The target is a PEP-utilising enzyme mobile domain-containing protein from Alphaproteobacteria, and the sequence here may be just one domain of it. The site is mostly helical, with Ile33, Ala34, Phe36 and Ser37 in one stretch and His52, Ile55, Val56, Glu59 and Met60 in another. Loops add Arg13, Asp29, Pro30, Gly31 and Ile62.

Target sequence: MVKAKARLIRDPRTEALAPGEILVARNTDPGWIAVFSNASAIVVERGSLLSHSAIVAREMGIPCVVALKGALDWIRDGETIEVDGARGVVTRSDV

Starting nanobody: QVQLQESGGGLVQAGGSLRLSCAASGSLFRIIFMGWYRQAPGKEREFVAAIYSSGITEYADSVKGRFTISRDNAKNTVYLQMNSLKPEDTAVYYCAVFQRSGRFRLYWGQGTQVTVSS

Predicted structure:
Amino acid sequence: MVKAKARLIRDPRTEALAPGEILVARNTDPGWIAVFSNASAIVVERGSLLSHSAIVAREMGIPCVVALKGALDWIRDGETIEVDGARGVVTRSDV
Amino acid sequence: QVQLQESGGGLVQAGGSLRLSCAASGSLFRIIFMGWYRQAPGKEREFVAAIYSSGITEYADSVKGRFTISRDNAKNTVYLQMNSLKPEDTAVYYCAVFQRSGRFRLYWGQGTQVTVSS
Repeated sequence: MVKAKARLIRDPRTEALAPGEILVARNTDPGWIAVFSNASAIVVERGSLLSHSAIVAREMGIPCVVALKGALDWIRDGETIEVDGARGVVTRSDV
Repeated sequence: QVQLQESGGGLVQAGGSLRLSCAASGSLFRIIFMGWYRQAPGKEREFVAAIYSSGITEYADSVKGRFTISRDNAKNTVYLQMNSLKPEDTAVYYCAVFQRSGRFRLYWGQGTQVTVSS
């Protein structure tokens, strides 16, 4: 479980995380590797436990929530969120 | 510090094969994955293949069935076997190592040129 600021990323070529931020995206692929170096957790709208986001998170040993439909609309950029990878749950803090 | 040394690039006819190697040395700790990316002139660097510490592999769709990634853990060396090469595969190929040494860190090699002529 990780609690940190969420960072909504749509274009990994021009957008980045500060160290320890939580990556929130529609989906990821291996081309996003530079973005992952600062991630403390990963939240994606698409994918499954067999998709790229889940694989890389498991190898990094950080929480991952996949298939959270509407995450980019529900989570505000810079908002503190809590990610429970074991339960597959994201909680917004101080809404 | 991590150093990556690529080798095996060159000029090859379409339909041919090449094998790239990348030896990693220096301050190696918890390697997450080793892999290959490529960049053609005027294009963004793109993913080619990776092998994770668990042995899981990933490939770009454009190379599946033609390229095979493997590694020798004793030598900290990753290999890319490239078969059925196409002119579209022409690029500088970069080795990448993603590891945890305190923080997560990404290291790149200098690149090796692969040119596929028709």

Numbering is sequential along each chain, not an antibody scheme, and edits are always to the nanobody. Every structure and change in binding here is computed, not measured.

The first trial changes arginine 30 to phenylalanine in CDR1 and leucine 106 to tryptophan in CDR3. The arginine hydrogen-bonds to the backbone of the target's Glu59, and the leucine rests on its Ile33 and Ala34. Computed binding goes down sharply. Tryptophan keeps the leucine's partners, while phenylalanine loses the hydrogen bond and only grazes Glu59. Either the lost bond or the added bulk could be responsible.

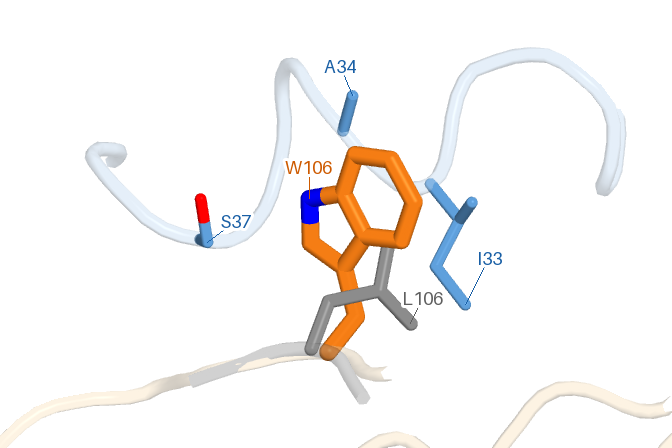
Leucine 106 to tryptophan, with the old side chain gray, the new one orange and the target's Ile33, Ala34 and Ser37 blue. Here and below, any dashes link polar atoms that lie close in one sampled model; the discussion ignores those that don't recur across predictions.

Next is tyrosine 52 to isoleucine in CDR2, where the ring lies against the target's Ile55, Val56 and Glu59. Predicted affinity falls. Isoleucine misses Val56, and the nanobody's Ser54 loses its hydrogen bond to Glu59, so the smaller side chain probably supports this loop less well.

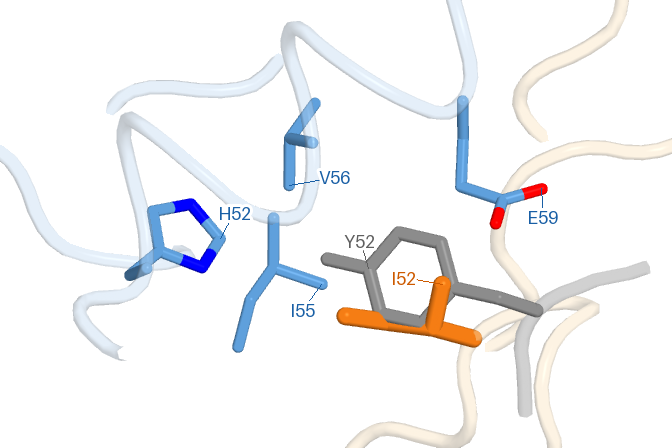
Tyrosine 52 to isoleucine, beside the target's His52, Ile55, Val56 and Glu59.

Leucine 106 to valine shortens the side chain on the target's Ile33 and Ala34. Computed binding hardly moves. Valine keeps only Ile33, but the nanobody's Trp108 now reaches that residue too, which may compensate.

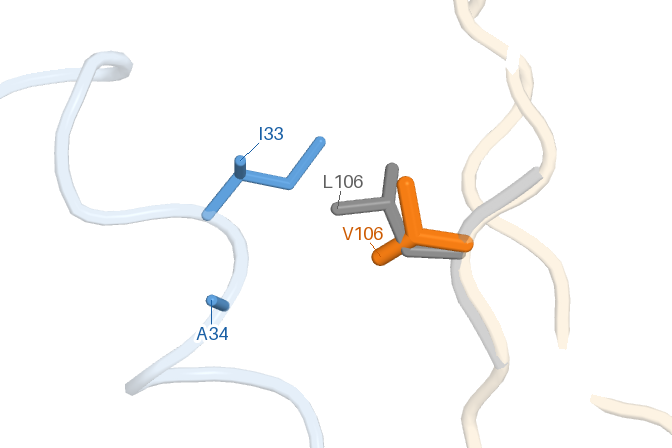
Leucine 106 to valine, near the target's Ile33 and Ala34.

Phenylalanine 98 to alanine removes a CDR3 ring that contacts the target's Ile33, Phe36, Ser37 and Met60. This is predicted to destabilize the complex severely, and the nanobody can no longer be placed reliably. A methyl group is presumably too small to fill this largely hydrophobic patch.

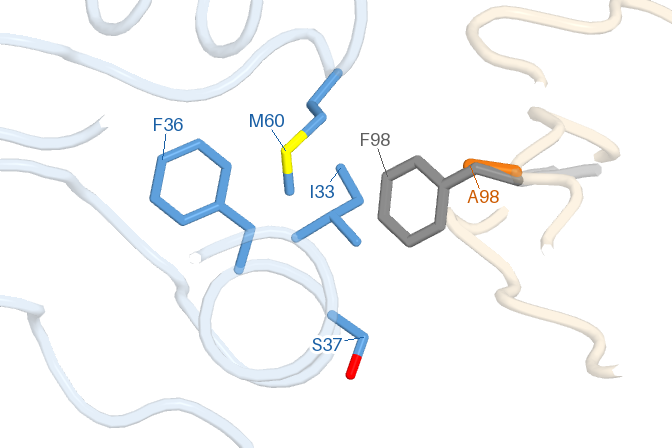
Phenylalanine 98 to alanine, with the target's Ile33, Phe36, Ser37 and Met60.

In CDR2, glutamate 58 to histidine replaces a residue that only brushes the target's Pro30, His52 and Ile55. The variant is predicted to bind more weakly. The new ring meets the target's His52, as does a hydrogen bond from the nanobody's Tyr52, but both Tyr52 and Ser54 lose contacts with the target's Glu59. That trade may be unfavorable.

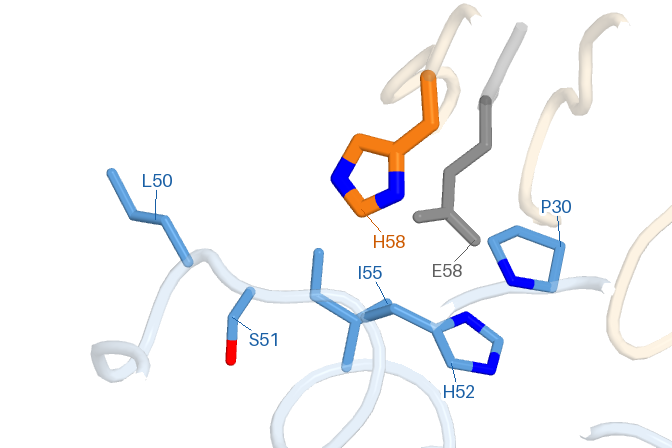
Glutamate 58 to histidine, near the target's Pro30, His52 and Ile55.

The next trial pairs phenylalanine 33 to leucine, in CDR1, with tyrosine 52 to glutamate. The phenylalanine touches the target's Ile33, and the tyrosine its Ile55, Val56 and Glu59. Predicted affinity falls steeply, with no dependable binding arrangement. A negative charge beside Glu59 is a plausible cause, though both rings go at once.

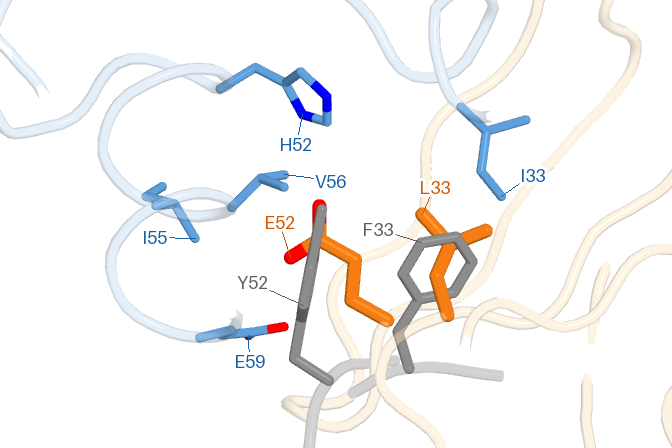
Tyrosine 52 to glutamate and phenylalanine 33 to leucine, with the target's Ile33, Ile55, Val56 and Glu59.

Glutamate 58 to phenylalanine revisits the loose contact with the target's Pro30, His52 and Ile55. Computed binding goes up, and this becomes the best design so far. The ring sits firmly against all of them, likely because a large nonpolar face suits these side chains. The nanobody's Tyr52 also settles against the target's His52 and hydrogen-bonds to it, while its Ser54 backbone bonds to the target's Glu59.

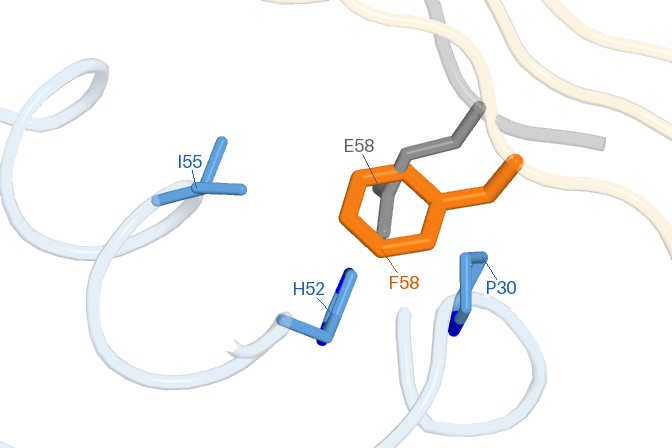
Glutamate 58 to phenylalanine, beside the target's Pro30, His52 and Ile55.

On that background, tyrosine 52 to lysine replaces the residue now touching the target's His52, Ile55, Val56 and Glu59. The edit is predicted to impair binding badly, leaving the docking uncertain. Lysine could in principle pair with Glu59, but a flexible, charged chain is apparently no substitute for the tyrosine.

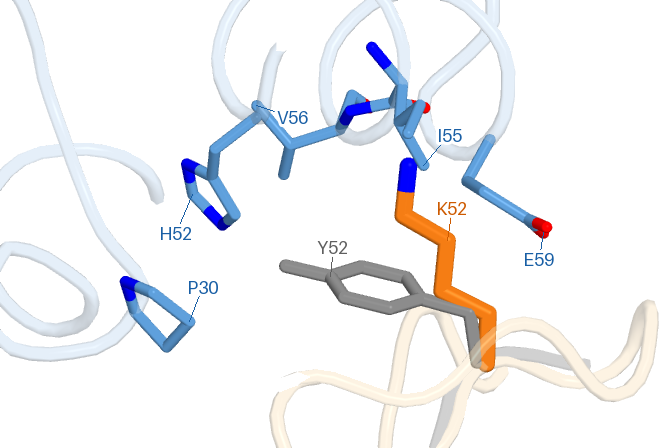
Tyrosine 52 to lysine, laid onto the earlier design's pose by the target's His52, Ile55, Val56 and Glu59.

Tyrosine 52 to phenylalanine removes only the hydroxyl, the group able to hydrogen-bond to the target's His52. Computed binding goes down a long way. The ring still lies on the target's Ile55, Val56 and Glu59, but contact with His52 disappears, as does the backbone bond from the nanobody's Ser54. The hydroxyl seems to help anchor CDR2.

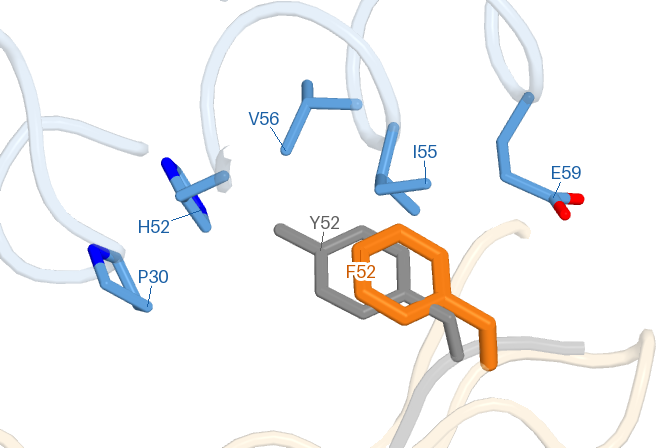
Tyrosine 52 to phenylalanine, with the target's His52, Ile55, Val56 and Glu59.

Leucine 106 to asparagine puts a polar group where leucine meets the target's Ile33 and Ala34. It is predicted to stabilize the complex and is carried forward with Phe58. Asparagine keeps only Ile33. Elsewhere the nanobody's Trp108 reaches the target's Ile33 and its Ala50 reaches Pro30, while its Ser54 backbone bond is lost. Valine also brought in Trp108 without a gain, so the contacts don't fully explain this result.

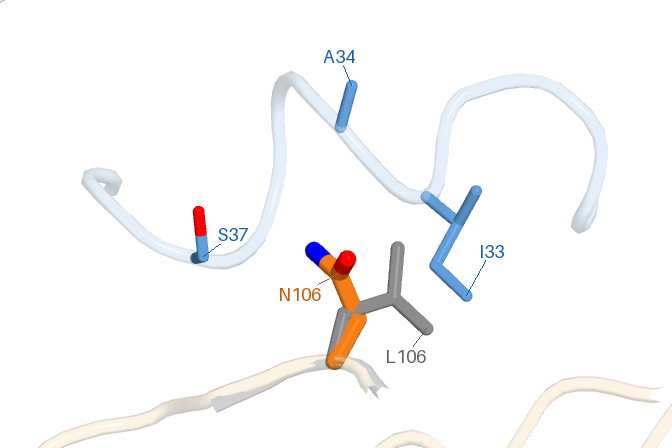
Leucine 106 to asparagine, near the target's Ile33, Ala34 and Ser37.

Phenylalanine 58 to glutamate restores the original residue in place of the ring on the target's Pro30, His52 and Ile55. Predicted affinity falls. Glutamate hydrogen-bonds to His52 but misses Ile55, and the nanobody's Phe47, Ala50 and Tyr52 each lose some packing. The ring probably helps seat its neighbors too.

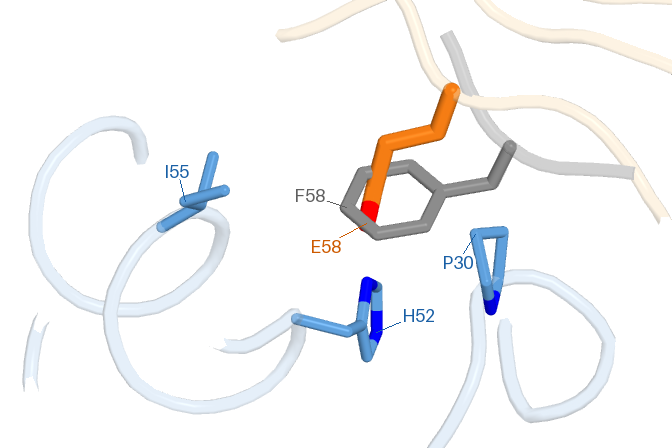
Phenylalanine 58 to glutamate, beside the target's Pro30, His52 and Ile55.

Then come serine 53 to histidine, in CDR2, and asparagine 106 to glutamine. The serine hydrogen-bonds to the target's Glu59, and the asparagine touches its Ile33. Computed binding stays about level. Glutamine keeps Ile33, while histidine only skims Glu59, so the serine's bond may be dispensable.

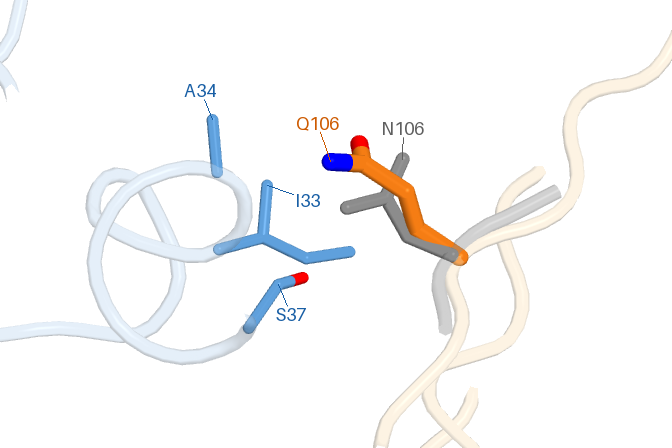
Asparagine 106 to glutamine, with the target's Ile33, Ala34 and Ser37.

Phenylalanine 98 to leucine is tried with glutamine 99 to leucine. The ring contacts the target's Ile33, Phe36, Ser37 and Met60, whereas the glutamine has no lasting partner. This version is predicted to bind more tightly, and both edits join the best design so far. Leu98 keeps everything but Phe36, Leu99 makes no persistent contact, and the nanobody's Asn106 gains a hydrogen bond to the target's Ser37. CDR3 may sit better this way, but neither edit can be credited alone.

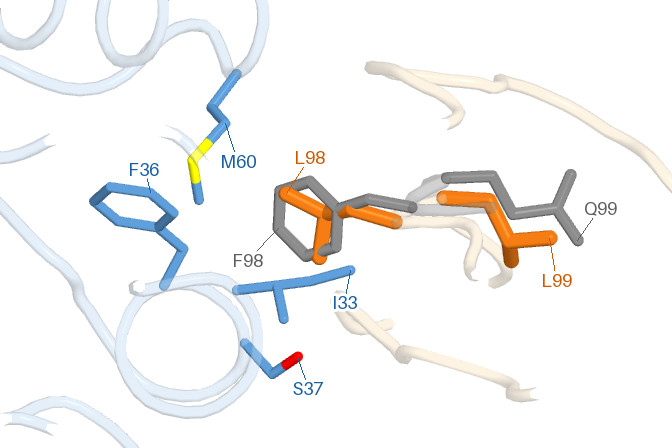
Phenylalanine 98 to leucine and glutamine 99 to leucine, near the target's Ile33, Phe36, Ser37 and Met60.

Isoleucine 56 to valine trims a CDR2 residue leaning on the target's Ile55. Predicted affinity is essentially unchanged. Valine scarcely reaches Ile55, which suggests this contact contributes little.

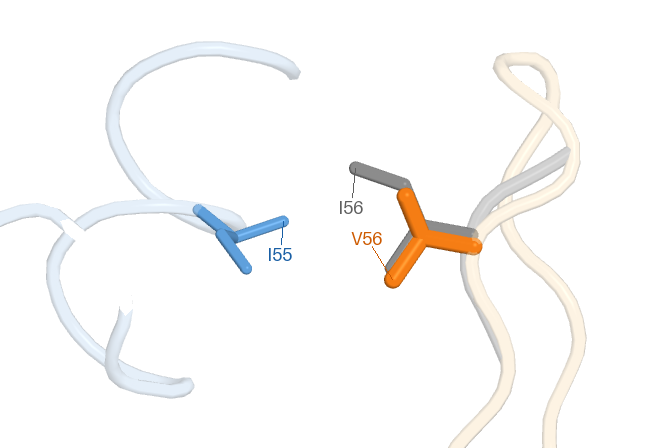
Isoleucine 56 to valine, beside the target's Ile55.

Serine 53 to histidine returns, now with arginine 105 to asparagine in CDR3. The serine bonds to the target's Glu59, and the arginine just grazes its Ser37. No real change in binding is predicted. Both new residues touch those partners only lightly, again suggesting the serine's bond is optional.

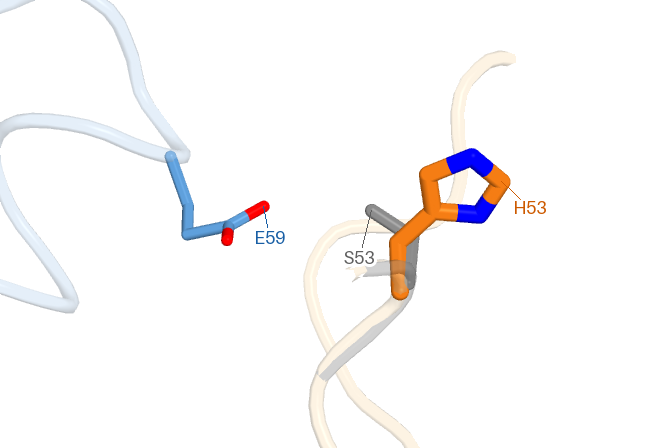
Serine 53 to histidine, next to the target's Glu59.

Another trial combines isoleucine 32 to leucine, in CDR1, with phenylalanine 58 to tyrosine. The isoleucine lies on the target's Glu59 and Met60, and the phenylalanine on its Pro30, His52 and Ile55. Together they are predicted to destabilize the complex greatly. Leucine keeps its partners, while tyrosine loses Ile55. The hydroxyl may fit poorly, or leucine's different branching may matter.

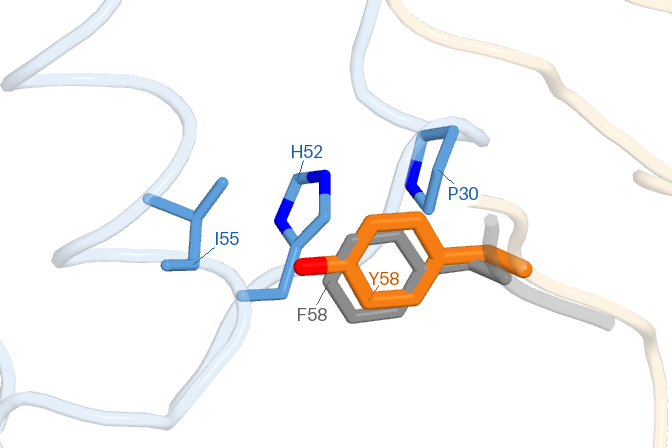
Phenylalanine 58 to tyrosine, with the target's Pro30, His52 and Ile55.

Phenylalanine 58 to valine keeps the position hydrophobic but shrinks the side chain on the target's Pro30, His52 and Ile55. Computed binding goes down. Valine misses Ile55, and the nanobody's Phe47 loses the target's Gly31, despite some new packing by other nanobody residues. Reach appears to matter, since phenylalanine is the only residue tried here that sits firmly on Ile55.

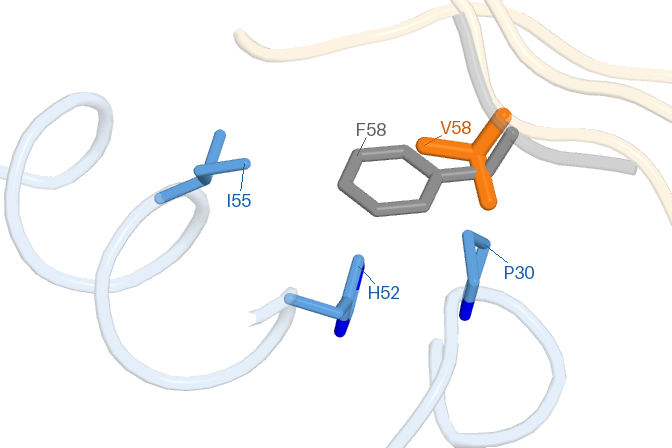
Phenylalanine 58 to valine, near the target's Pro30, His52 and Ile55.

The best design overall carries glutamate 58 to phenylalanine, phenylalanine 98 to leucine, glutamine 99 to leucine and leucine 106 to asparagine. It is predicted to bind much more tightly than the start, with a confidently modelled interface.

Final nanobody: QVQLQESGGGLVQAGGSLRLSCAASGSLFRIIFMGWYRQAPGKEREFVAAIYSSGITFYADSVKGRFTISRDNAKNTVYLQMNSLKPEDTAVYYCAVLLRSGRFRNYWGQGTQVTVSS

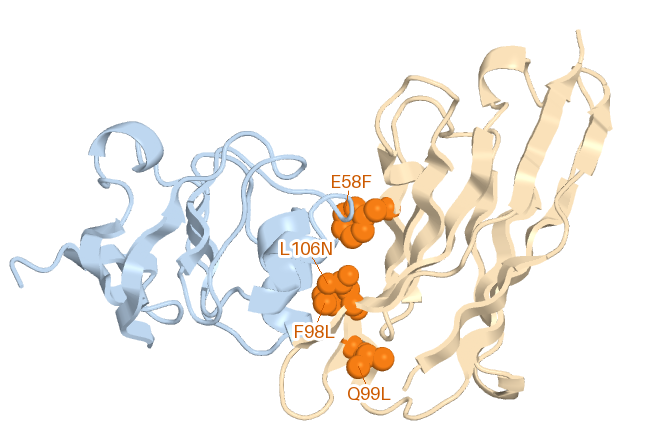
The whole final complex, with the target pale blue, the nanobody pale orange and the changed side chains as orange spheres.

For this target, the predictions favor a CDR2 with tyrosine at 52, hydrogen-bonded to the target's His52, and phenylalanine at 58, spanning its Pro30, His52 and Ile55. In CDR3 they favor a sizeable hydrophobic residue at 98 against the target's Ile33 and Met60, best as leucine paired with Leu99, and a modest amide at 106 near its Ser37. Around these, the nanobody's Phe33, Tyr37 and Phe47 cover the target's Pro30, its Ile32 and Phe104 meet the target's Met60, and its Glu44 forms a salt bridge with the target's Arg13, though none of those is tested alone. Nanobody positions 53, 56 and 105 look tolerant. The predictions argue against replacing the tyrosine at 52, even with phenylalanine, against small or polar residues at 58, and against cutting 98 down to alanine.